Researcher: The binder covers a mostly helical surface, with some adjoining loop, on 30S ribosomal protein S15 from Candidatus Naiadarchaeales. Basic and hydrophobic side chains lie side by side there.

The target sequence is: MVEKTKAKKKTKKAEPKEKKLSTQEVTETILDLARTGTPSVKIGHILKEEHGILNVKELTGKRITQILRENNLAPKLPADLNALIQKAASIRKHVATHKIDLEARYGLMLTESKIRSLAKYYKREKVLPVDWKYVAAERVA

The starting antibody Fv, numbered sequentially along each chain, is: VH: DVQLQESGPGLVKPSQSLSLTCSVTGYSITGVYLWSWIRQFPGNKLEWMGYIYSDGDIDFNPSLKSRFSITRDTSKNQFFLKLNSVTTEDTATYYCTRVSDSTYAMDFWGQGTSVTVSS VL: DIQLTQTTSSLSASLGDRVTISCRASQDVKNFLNWYQQKPDGTVKLLIYYRNKLQSGVPSRFTASGSGRDYSLAISNLEQEDIATYFCQQSSSLPLTFGGGTKLEIK

Computed backbone of the complex, before any changes:
């Protein structure tokens, strides 16, 4: 007989619903949920239902997916799409410091066009969620 | 669903300062885009006034000399225009816009706010 | 400063027509040329960016072409909602500049 304990974690989140969770507390909650394998859409539902947080972006200034990406918890992407996103981020970093470089601006435009086309294809093929959006990399100080 | 909305006084007296607010929803003004002010004079001529980059740097039209500034409040997701020492020649419709950092095309515009400079 | 000239300030056409609006730059803008539509109520939207790229949500009957100093916007199968003023804008150098506009009317 193979025993399959389930393990429905009974650990209640250490939460009083404080009148206002700090940005850090919300961020830590998001990261903890992601580490247990919770998808980002479900994380949003949990924040809404358990903490009354209707809009993470308004509270933190960042989307859940951005917070996950900054902490290396983002969902895996197809390799070719991820490569294009990294290329766009590299060009964008250059454009931020060389604002007149027309060739780099053109390259960024083309790369992002390819990202959007490829993402559209992967949504149609159900490799990406229908609500997946390309979020341009923000400048990091 | 990015939306921009201008607000501020519709009438300003000569020699005073014009202050306008652009309220942005659907995108953080700290993202990668630039945020710009455009004005349209009677007779339809459009003039780019200036923009603020995501890092807070500003470029502006030299025609405005030192009268023009842009600031922002990232906690309110708003950016602001200030134009000092206005004259009747500053009478225009003022638009705020989002500017692509690759093409420098203005992909979202506010509805526009009319400002008259008159005594 | 780069001056953009739209030689036709007003254009009248019939429903279903094809029209072309020209924009000439005082120097090469290297395809950094955008097109905007301003409706009579004052609302503005981007139609075309980087010479000939169609903005999301814009009907495919809007097309554009050009290079160097000479650019054009074409509108096929004119519809009533195309009543507007059309502006070109260059983004190859600062200050950013606009053409004087071409007002399109439907007979």
């Amino acid at each position: 007989m193979v025993e399959k304990t389930k393990a429905k974690k009974k650990t209640k989140k250490a939460e009083p619903k404080e009148k206002k969770l700090s940005t850090q507390e919300v961020t830590e909650t998001i990261l903890d949920l992601a580490r247990t394998g919770t998808p980002s859409v479900k994380i949003g539902h949990i924040l809404k239902e358990e903490h009354g947080i209707l809009n993470v972006k308004e509270l933190t200034g960042k989307r859940i997916t951005q917070i996950l990406r900054e902490n290396n918890l983002a969902p895996k992407l197809p390799a070719d799409l991820n490569a294009l996103i990294q290329k766009a981020a590299s060009i964008r970093k250059h454009v931020a410091t060389h604002k007149i470089d027309l060739e780099a601006r053109y390259g960024l435009m083309l790369t992002e066009s390819k990202i959007r086309s490829l993402a559209k294809y992967y949504k149609r093929e159900k490799v990406l969620p229908v609500d997946w959006k390309y979020v341009a990399a923000e400048r990091v100080a | 669903d990015v939306q921009l909305q201008e607000s501020g006084p519709g009438l300003v007296k000569p020699s005073q300062s014009l202050s306008l607010t652009c309220s942005v929803t659907g995108y953080s003004i700290t993202g990668v885009y630039l945020w710009s002010w455009i004005r349209q004079f009677p007779g339809n001529k459009l003039e780019w006034m200036g923009y603020i980059y995501s890092d807070g740097d500003i470029d502006f039209n030299p025609s405005l000399k030192s009268r023009f500034s842009i600031t922002r409040d990232t906690s309110k997701n708003q950016f602001f225009l200030k134009l000092n020492s206005v004259t009747t020649e500053d009478t225009a419709t003022y638009y705020c816009t989002r500017v692509s950092d690759s093409t420098y095309a203005m992909d979202f515009w506010g509805q526009g706010t009319s400002v008259t400079v008159s005594s | 400063d780069i001056q953009l000239t739209q030689t036709t300030s007003s254009l009248s056409a019939s429903l279903g027509d094809r029209v072309t609006i020209s924009c000439r730059a005082s120097q090469d803008v290297k395809n950094f040329l955008n097109w905007y539509q301003q409706k009579p109520d004052g609302t503005v939207k981007l139609l075309i960016y980087y010479r000939n790229k169609l903005q999301s949500g814009v009907p495919s009957r809007f097309t554009a072409s050009g290079s160097g100093r000479d650019y054009s916007l074409a509108i096929s199968n004119l519809e009533q909602e195309d009543i507007a003023t059309y502006f070109c804008q260059q983004s190859s150098s600062l200050p950013l500049t606009f053409g004087g506009g071409t007002k399109l009317e439907i007979k």

Modeller: All structures and binding effects here are predicted, not measured. That Fv is our initial baseline.

Researcher: Heavy-chain S102, in CDR-H3, hydrogen-bonds through its backbone to target R105 and rests against L108 and M109. Light-chain Y50, in CDR-L2, meets target Y106 and M109. Are S102P and Y50F worth making?

Modeller: Probably not; binding is predicted to fall sharply, and no reliable pose emerges. Proline may distort the contacting loop, though the lost tyrosine hydroxyl could also matter.

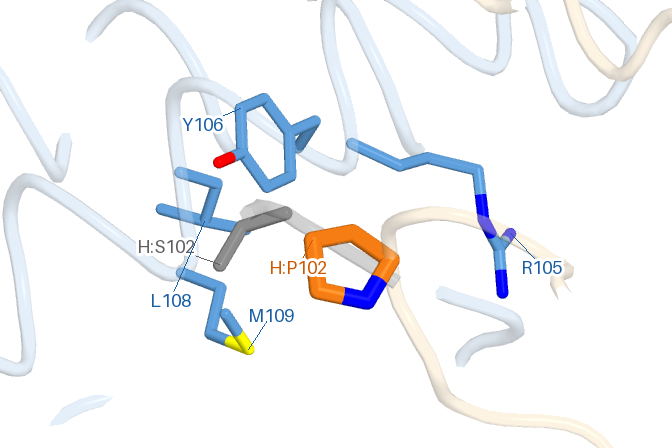
Heavy-chain S102P near target R105, Y106, L108 and M109, with the old side chain gray, the new orange and target residues blue. Dashes in these pictures mark polar contacts in a single prediction; the text follows the consensus of the predictions, so the two can differ.

Researcher: Heavy-chain D55, in CDR-H2, grazes target K99, and light-chain K30, in CDR-L1, lies against target L102. Should D55S with K30S bind worse than the baseline?

Modeller: No, it is predicted to bind better, and becomes the baseline. S55 has no lasting contact and S30 only brushes L102, so contacts don't explain the gain.

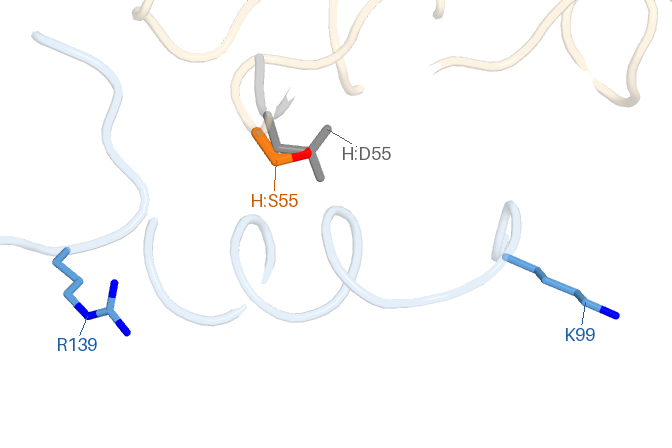
Heavy-chain D55S with target K99 and R139.

Researcher: Heavy-chain Y104 rests on target R105, while light-chain K53 hardly reaches target M109. Suppose we add Y104F and K53M. Would the binder be poorer?

Modeller: No, a better one is predicted, and both replacements stay. F104 still covers R105, and M53 now settles against M109. Methionine plausibly suits that greasy neighbour better than lysine, although either replacement could contribute.

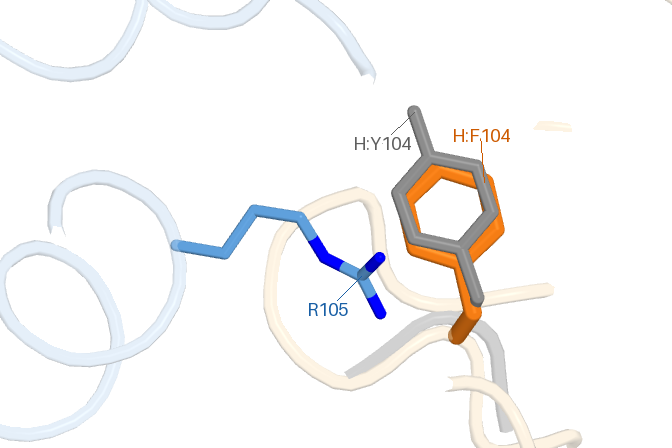
Heavy-chain Y104F with target R105.

Researcher: Light-chain V29 has no stable target contact, and light-chain S91, in CDR-L3, makes a backbone hydrogen bond to target R105. Are V29I and S91G worthwhile?

Modeller: Probably, yes. A gain in binding is predicted, so this is the new baseline. I29 stays off the target, G91 keeps the bond, and light-chain S92 now meets target L102. Glycine may let the loop sit closer, or isoleucine may help indirectly.

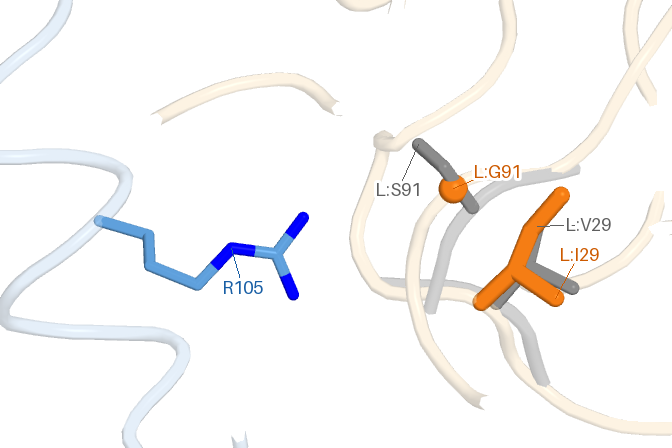
Light-chain S91G and V29I with target R105.

Researcher: Heavy-chain D101 forms a salt bridge with target R92, and heavy-chain F104 lies against target K99 and R105. Should D101H with F104Y bind worse?

Modeller: Yes, far worse in the prediction, with no dependable pose. Tyrosine at 104 was compatible with a pose earlier, so I suspect the loss of the negative charge facing R92.

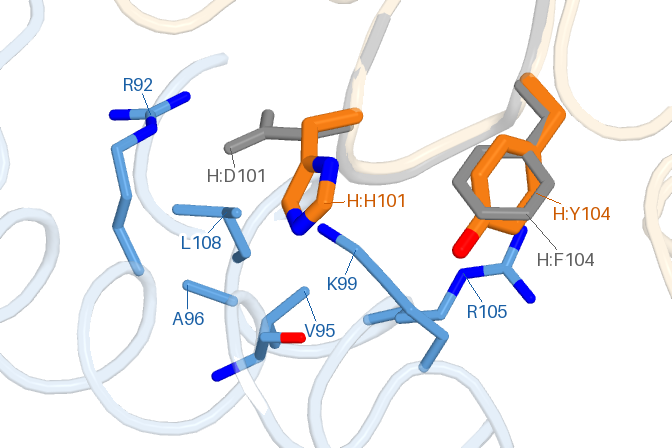
Heavy-chain D101H and F104Y laid onto the earlier pose, with target R92, K99 and R105.

Researcher: Light-chain S30 brushes target L102, and the light-chain framework residue Y49 rests on target M109. Would S30R with Y49K make a poorer binder?

Modeller: Yes, a much poorer one is expected, and its placement is uncertain. Both add positive charge near an already basic surface, and lysine removes a ring from M109; either could hurt.

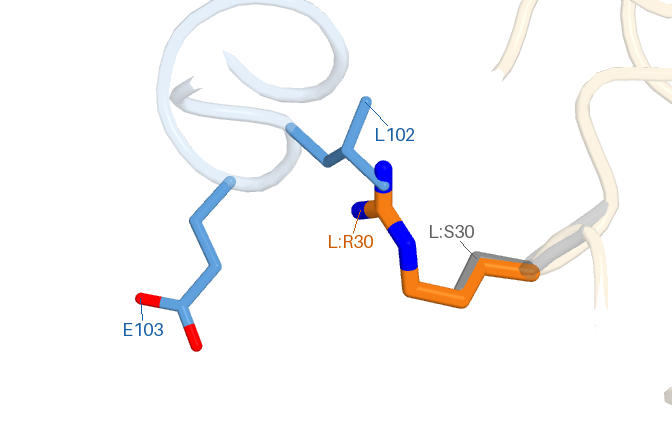
Light-chain S30R laid onto the earlier pose, with target L102 and E103.

Researcher: Neither heavy-chain L34, in CDR-H1, nor heavy-chain Y51, in CDR-H2, touches the target consistently. Is L34Y with Y51N worth it?

Modeller: Probably, yes; binding is predicted to improve, and the baseline takes both. Y34 reaches target K99, perhaps because a longer aromatic side chain can lie along the lysine's carbon stalk. N51 stays out of contact, and its share is unknown.

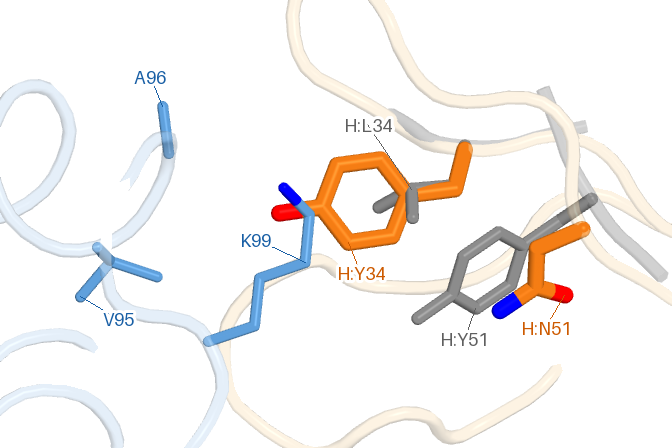
Heavy-chain L34Y and Y51N with target V95, A96 and K99.

Researcher: Heavy-chain D101 pairs with target R92, and light-chain Y49 leans on target M109. Should D101Y with Y49F bind worse than the baseline?

Modeller: Yes, it is predicted to be far worse. Y101 contacts target R92, L108 and E112, hydrogen-bonding to E112, but the salt bridge is gone. F49 loses M109, and light-chain S92 loses L102. The new packing apparently cannot repay those losses.

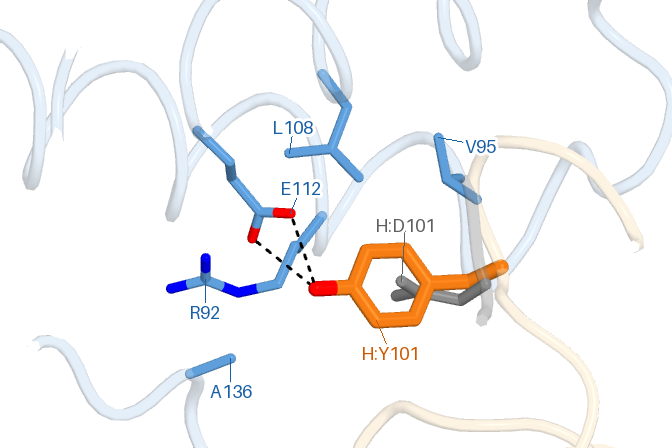
Heavy-chain D101Y with target R92, L108 and E112.

Researcher: Light-chain Y50 lies against target Y106 and M109, and the backbone of light-chain G91 bonds to target R105. Suppose Y50F and G91V were present. A poorer binder?

Modeller: Yes, a poorer one is predicted. Both positions keep their contacts, but light-chain S92 comes away from L102. Branched valine may nudge CDR-L3 outward, though the missing hydroxyl at 50 may count too.

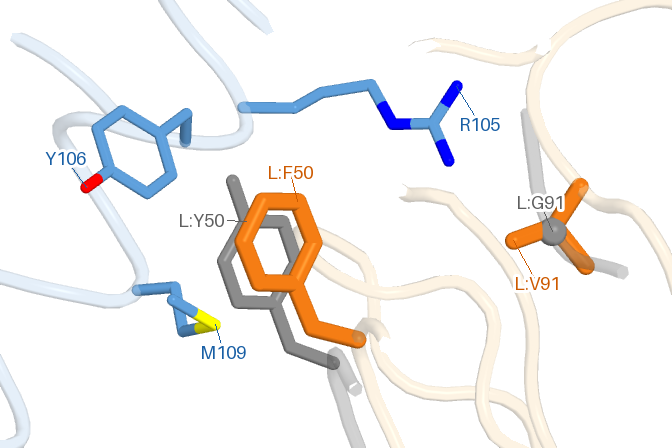
Light-chain Y50F and G91V with target R105, Y106 and M109.

Researcher: Heavy-chain S102 touches target R105, L108 and M109, and heavy-chain F104 covers R105. What about S102K with F104V?

Modeller: Probably not worth it; a large loss of binding is predicted, without a trustworthy pose. Lysine brings bulk and positive charge close to R105, while valine removes the flat ring beside it. Their effects cannot be separated.

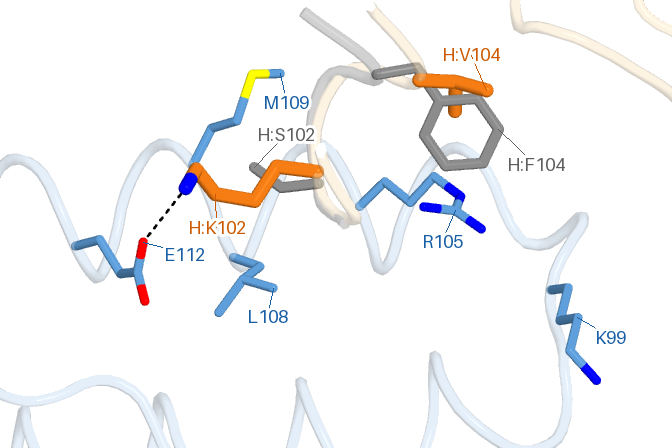
Heavy-chain S102K and F104V with target R105, L108 and M109.

Researcher: Light-chain Y50 meets target Y106 and M109, and light-chain S92 meets target L102. Should Y50R with S92F bind worse?

Modeller: Yes, the prediction puts it below the baseline. R50 retains both neighbours, while F92 keeps L102 and adds a backbone hydrogen bond to R105. The contacts don't account for the drop, though arginine may suit that hydrophobic patch poorly.

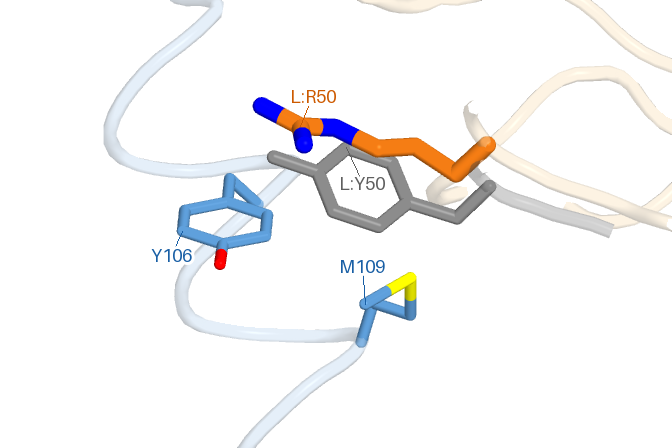
Light-chain Y50R with target Y106 and M109.

Researcher: Suppose heavy-chain D101R replaces the partner of target R92, and light-chain S92N alters the residue against target L102. Would the binder be poorer?

Modeller: Yes, much poorer by prediction, and no pose is convincing. Arginine facing arginine would turn attraction into repulsion, which seems the likelier cause, though N92 is not tested alone.

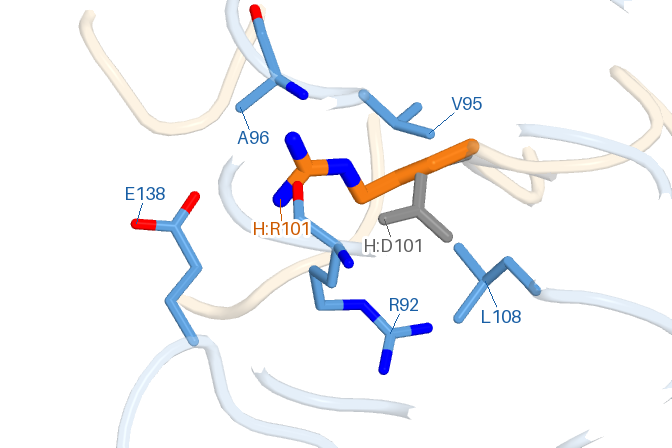
Heavy-chain D101R laid onto the earlier pose, with target R92, L108 and E138.

Researcher: Take heavy-chain D101, bridged to target R92, and light-chain Y49, on target M109. Is D101E with Y49H worth it?

Modeller: Probably not; binding is predicted to fall. E101 keeps the salt bridge and reaches L108, but its longer side chain puts negative charge near target E112. H49 loses M109. Repulsion and lost packing could both contribute.

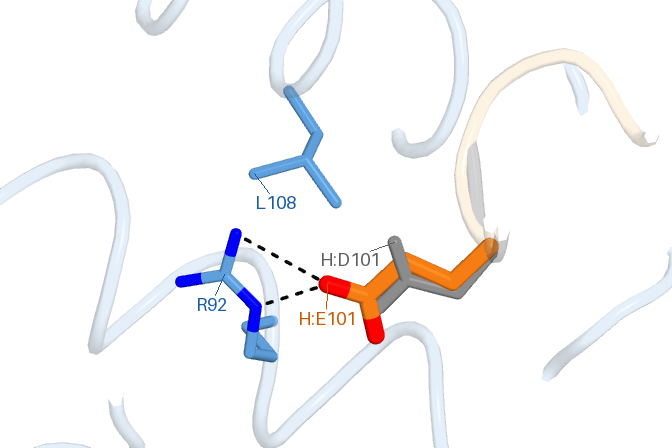
Heavy-chain D101E with target R92 and L108.

Researcher: Light-chain F32, in CDR-L1, spans target L102, R105 and Y106, while light-chain G91 bonds to R105. Should F32I with G91E bind worse?

Modeller: Yes, far worse is predicted, with no settled pose. Isoleucine probably cannot cover what the ring does, and glutamate may lack room despite a charge that complements R105.

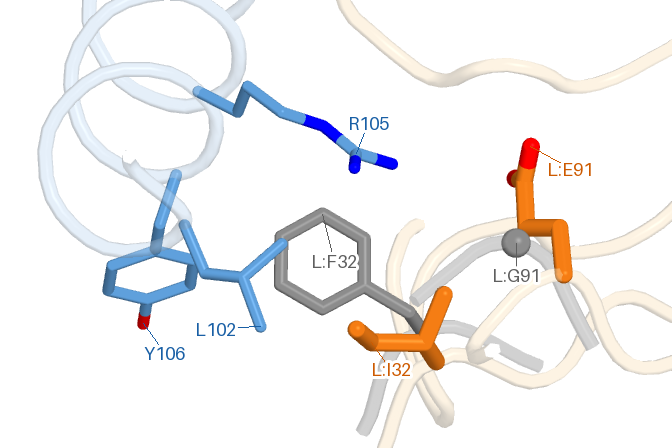
Light-chain F32I and G91E with target L102, R105 and Y106.

Researcher: Heavy-chain D101 holds target R92, and light-chain G91 holds target R105. Would D101E with G91Y give a poorer binder?

Modeller: Yes, a far poorer one is predicted, and the pose moves. E101 keeps the bridge and gains a backbone bond to R105, but again sits near E112. Y91 loses R105 and just grazes L102. Heavy-chain S102 loses its bond to R105, light-chain F32 leaves R105, and heavy-chain Y34 leaves K99. The other D101E mutant fares less badly, suggesting crowding at 91.

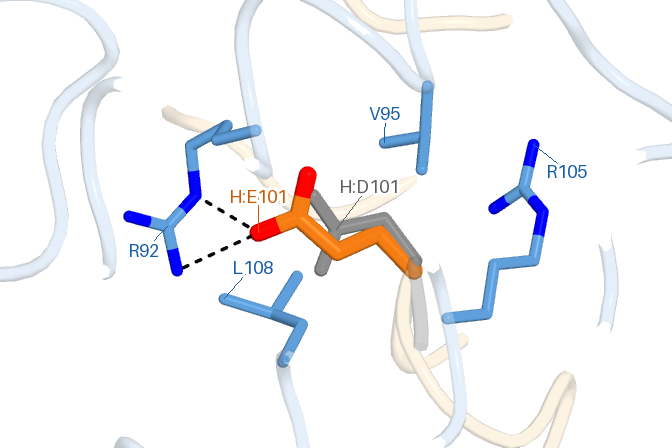
Heavy-chain D101E with target R92, R105 and L108.

Researcher: Heavy-chain Y33 has no persistent target contact, and light-chain G91 has its backbone bond to target R105. Are Y33F and G91R worth making?

Modeller: Probably not; a steep fall in binding is predicted, and the pose is unresolved. Arginine would put bulk and like charge beside R105, though Y33F could have an indirect effect.

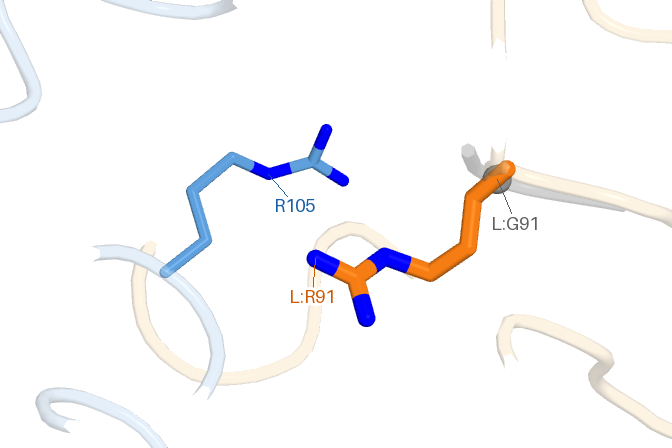
Light-chain G91R laid onto the earlier pose, with target R105.

Researcher: Which design comes out best?

Modeller: The baseline carrying heavy-chain L34Y, Y51N, D55S and Y104F with light-chain V29I, K30S, K53M and S91G. It is predicted to bind far better than the start, with a confidently modelled interface.

Its sequence is: VH: DVQLQESGPGLVKPSQSLSLTCSVTGYSITGVYYWSWIRQFPGNKLEWMGNIYSSGDIDFNPSLKSRFSITRDTSKNQFFLKLNSVTTEDTATYYCTRVSDSTFAMDFWGQGTSVTVSS VL: DIQLTQTTSSLSASLGDRVTISCRASQDISNFLNWYQQKPDGTVKLLIYYRNMLQSGVPSRFTASGSGRDYSLAISNLEQEDIATYFCQQGSSLPLTFGGGTKLEIK

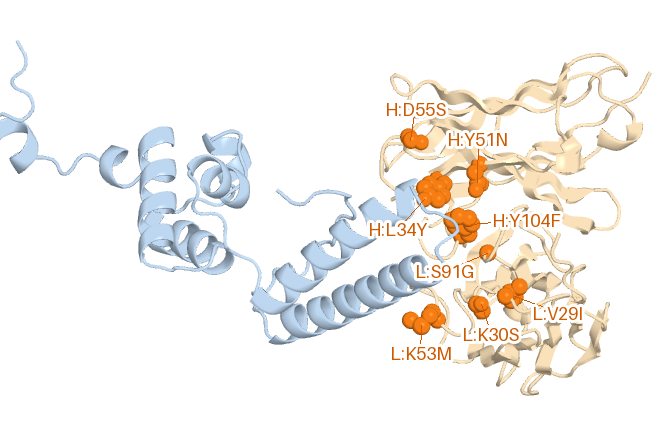
The final complex, target pale blue and binder pale orange, with side chains that differ from the start as orange spheres.

Researcher: So what does this target want from a binder?

Modeller: The predictions favor aspartate at heavy-chain 101, pairing with target R92 while staying clear of E112. Around target R105, they favor backbone hydrogen bonds from small residues, heavy-chain S102 and light-chain G91, flanked by the rings of heavy-chain F104 and light-chain F32.

Elsewhere they favor aromatic or nonpolar cover: light-chain Y49, Y50 and M53 on target M109, with Y50 also on Y106; heavy-chain Y34 and Y53 on target K99; and heavy-chain V32 on target R92, A136 and A137.

They disfavor added positive charge, bulk at light-chain 91, proline at heavy-chain 102, and giving up the salt bridge or the contacting rings. Because replacements come in pairs, each single-position preference remains an inference.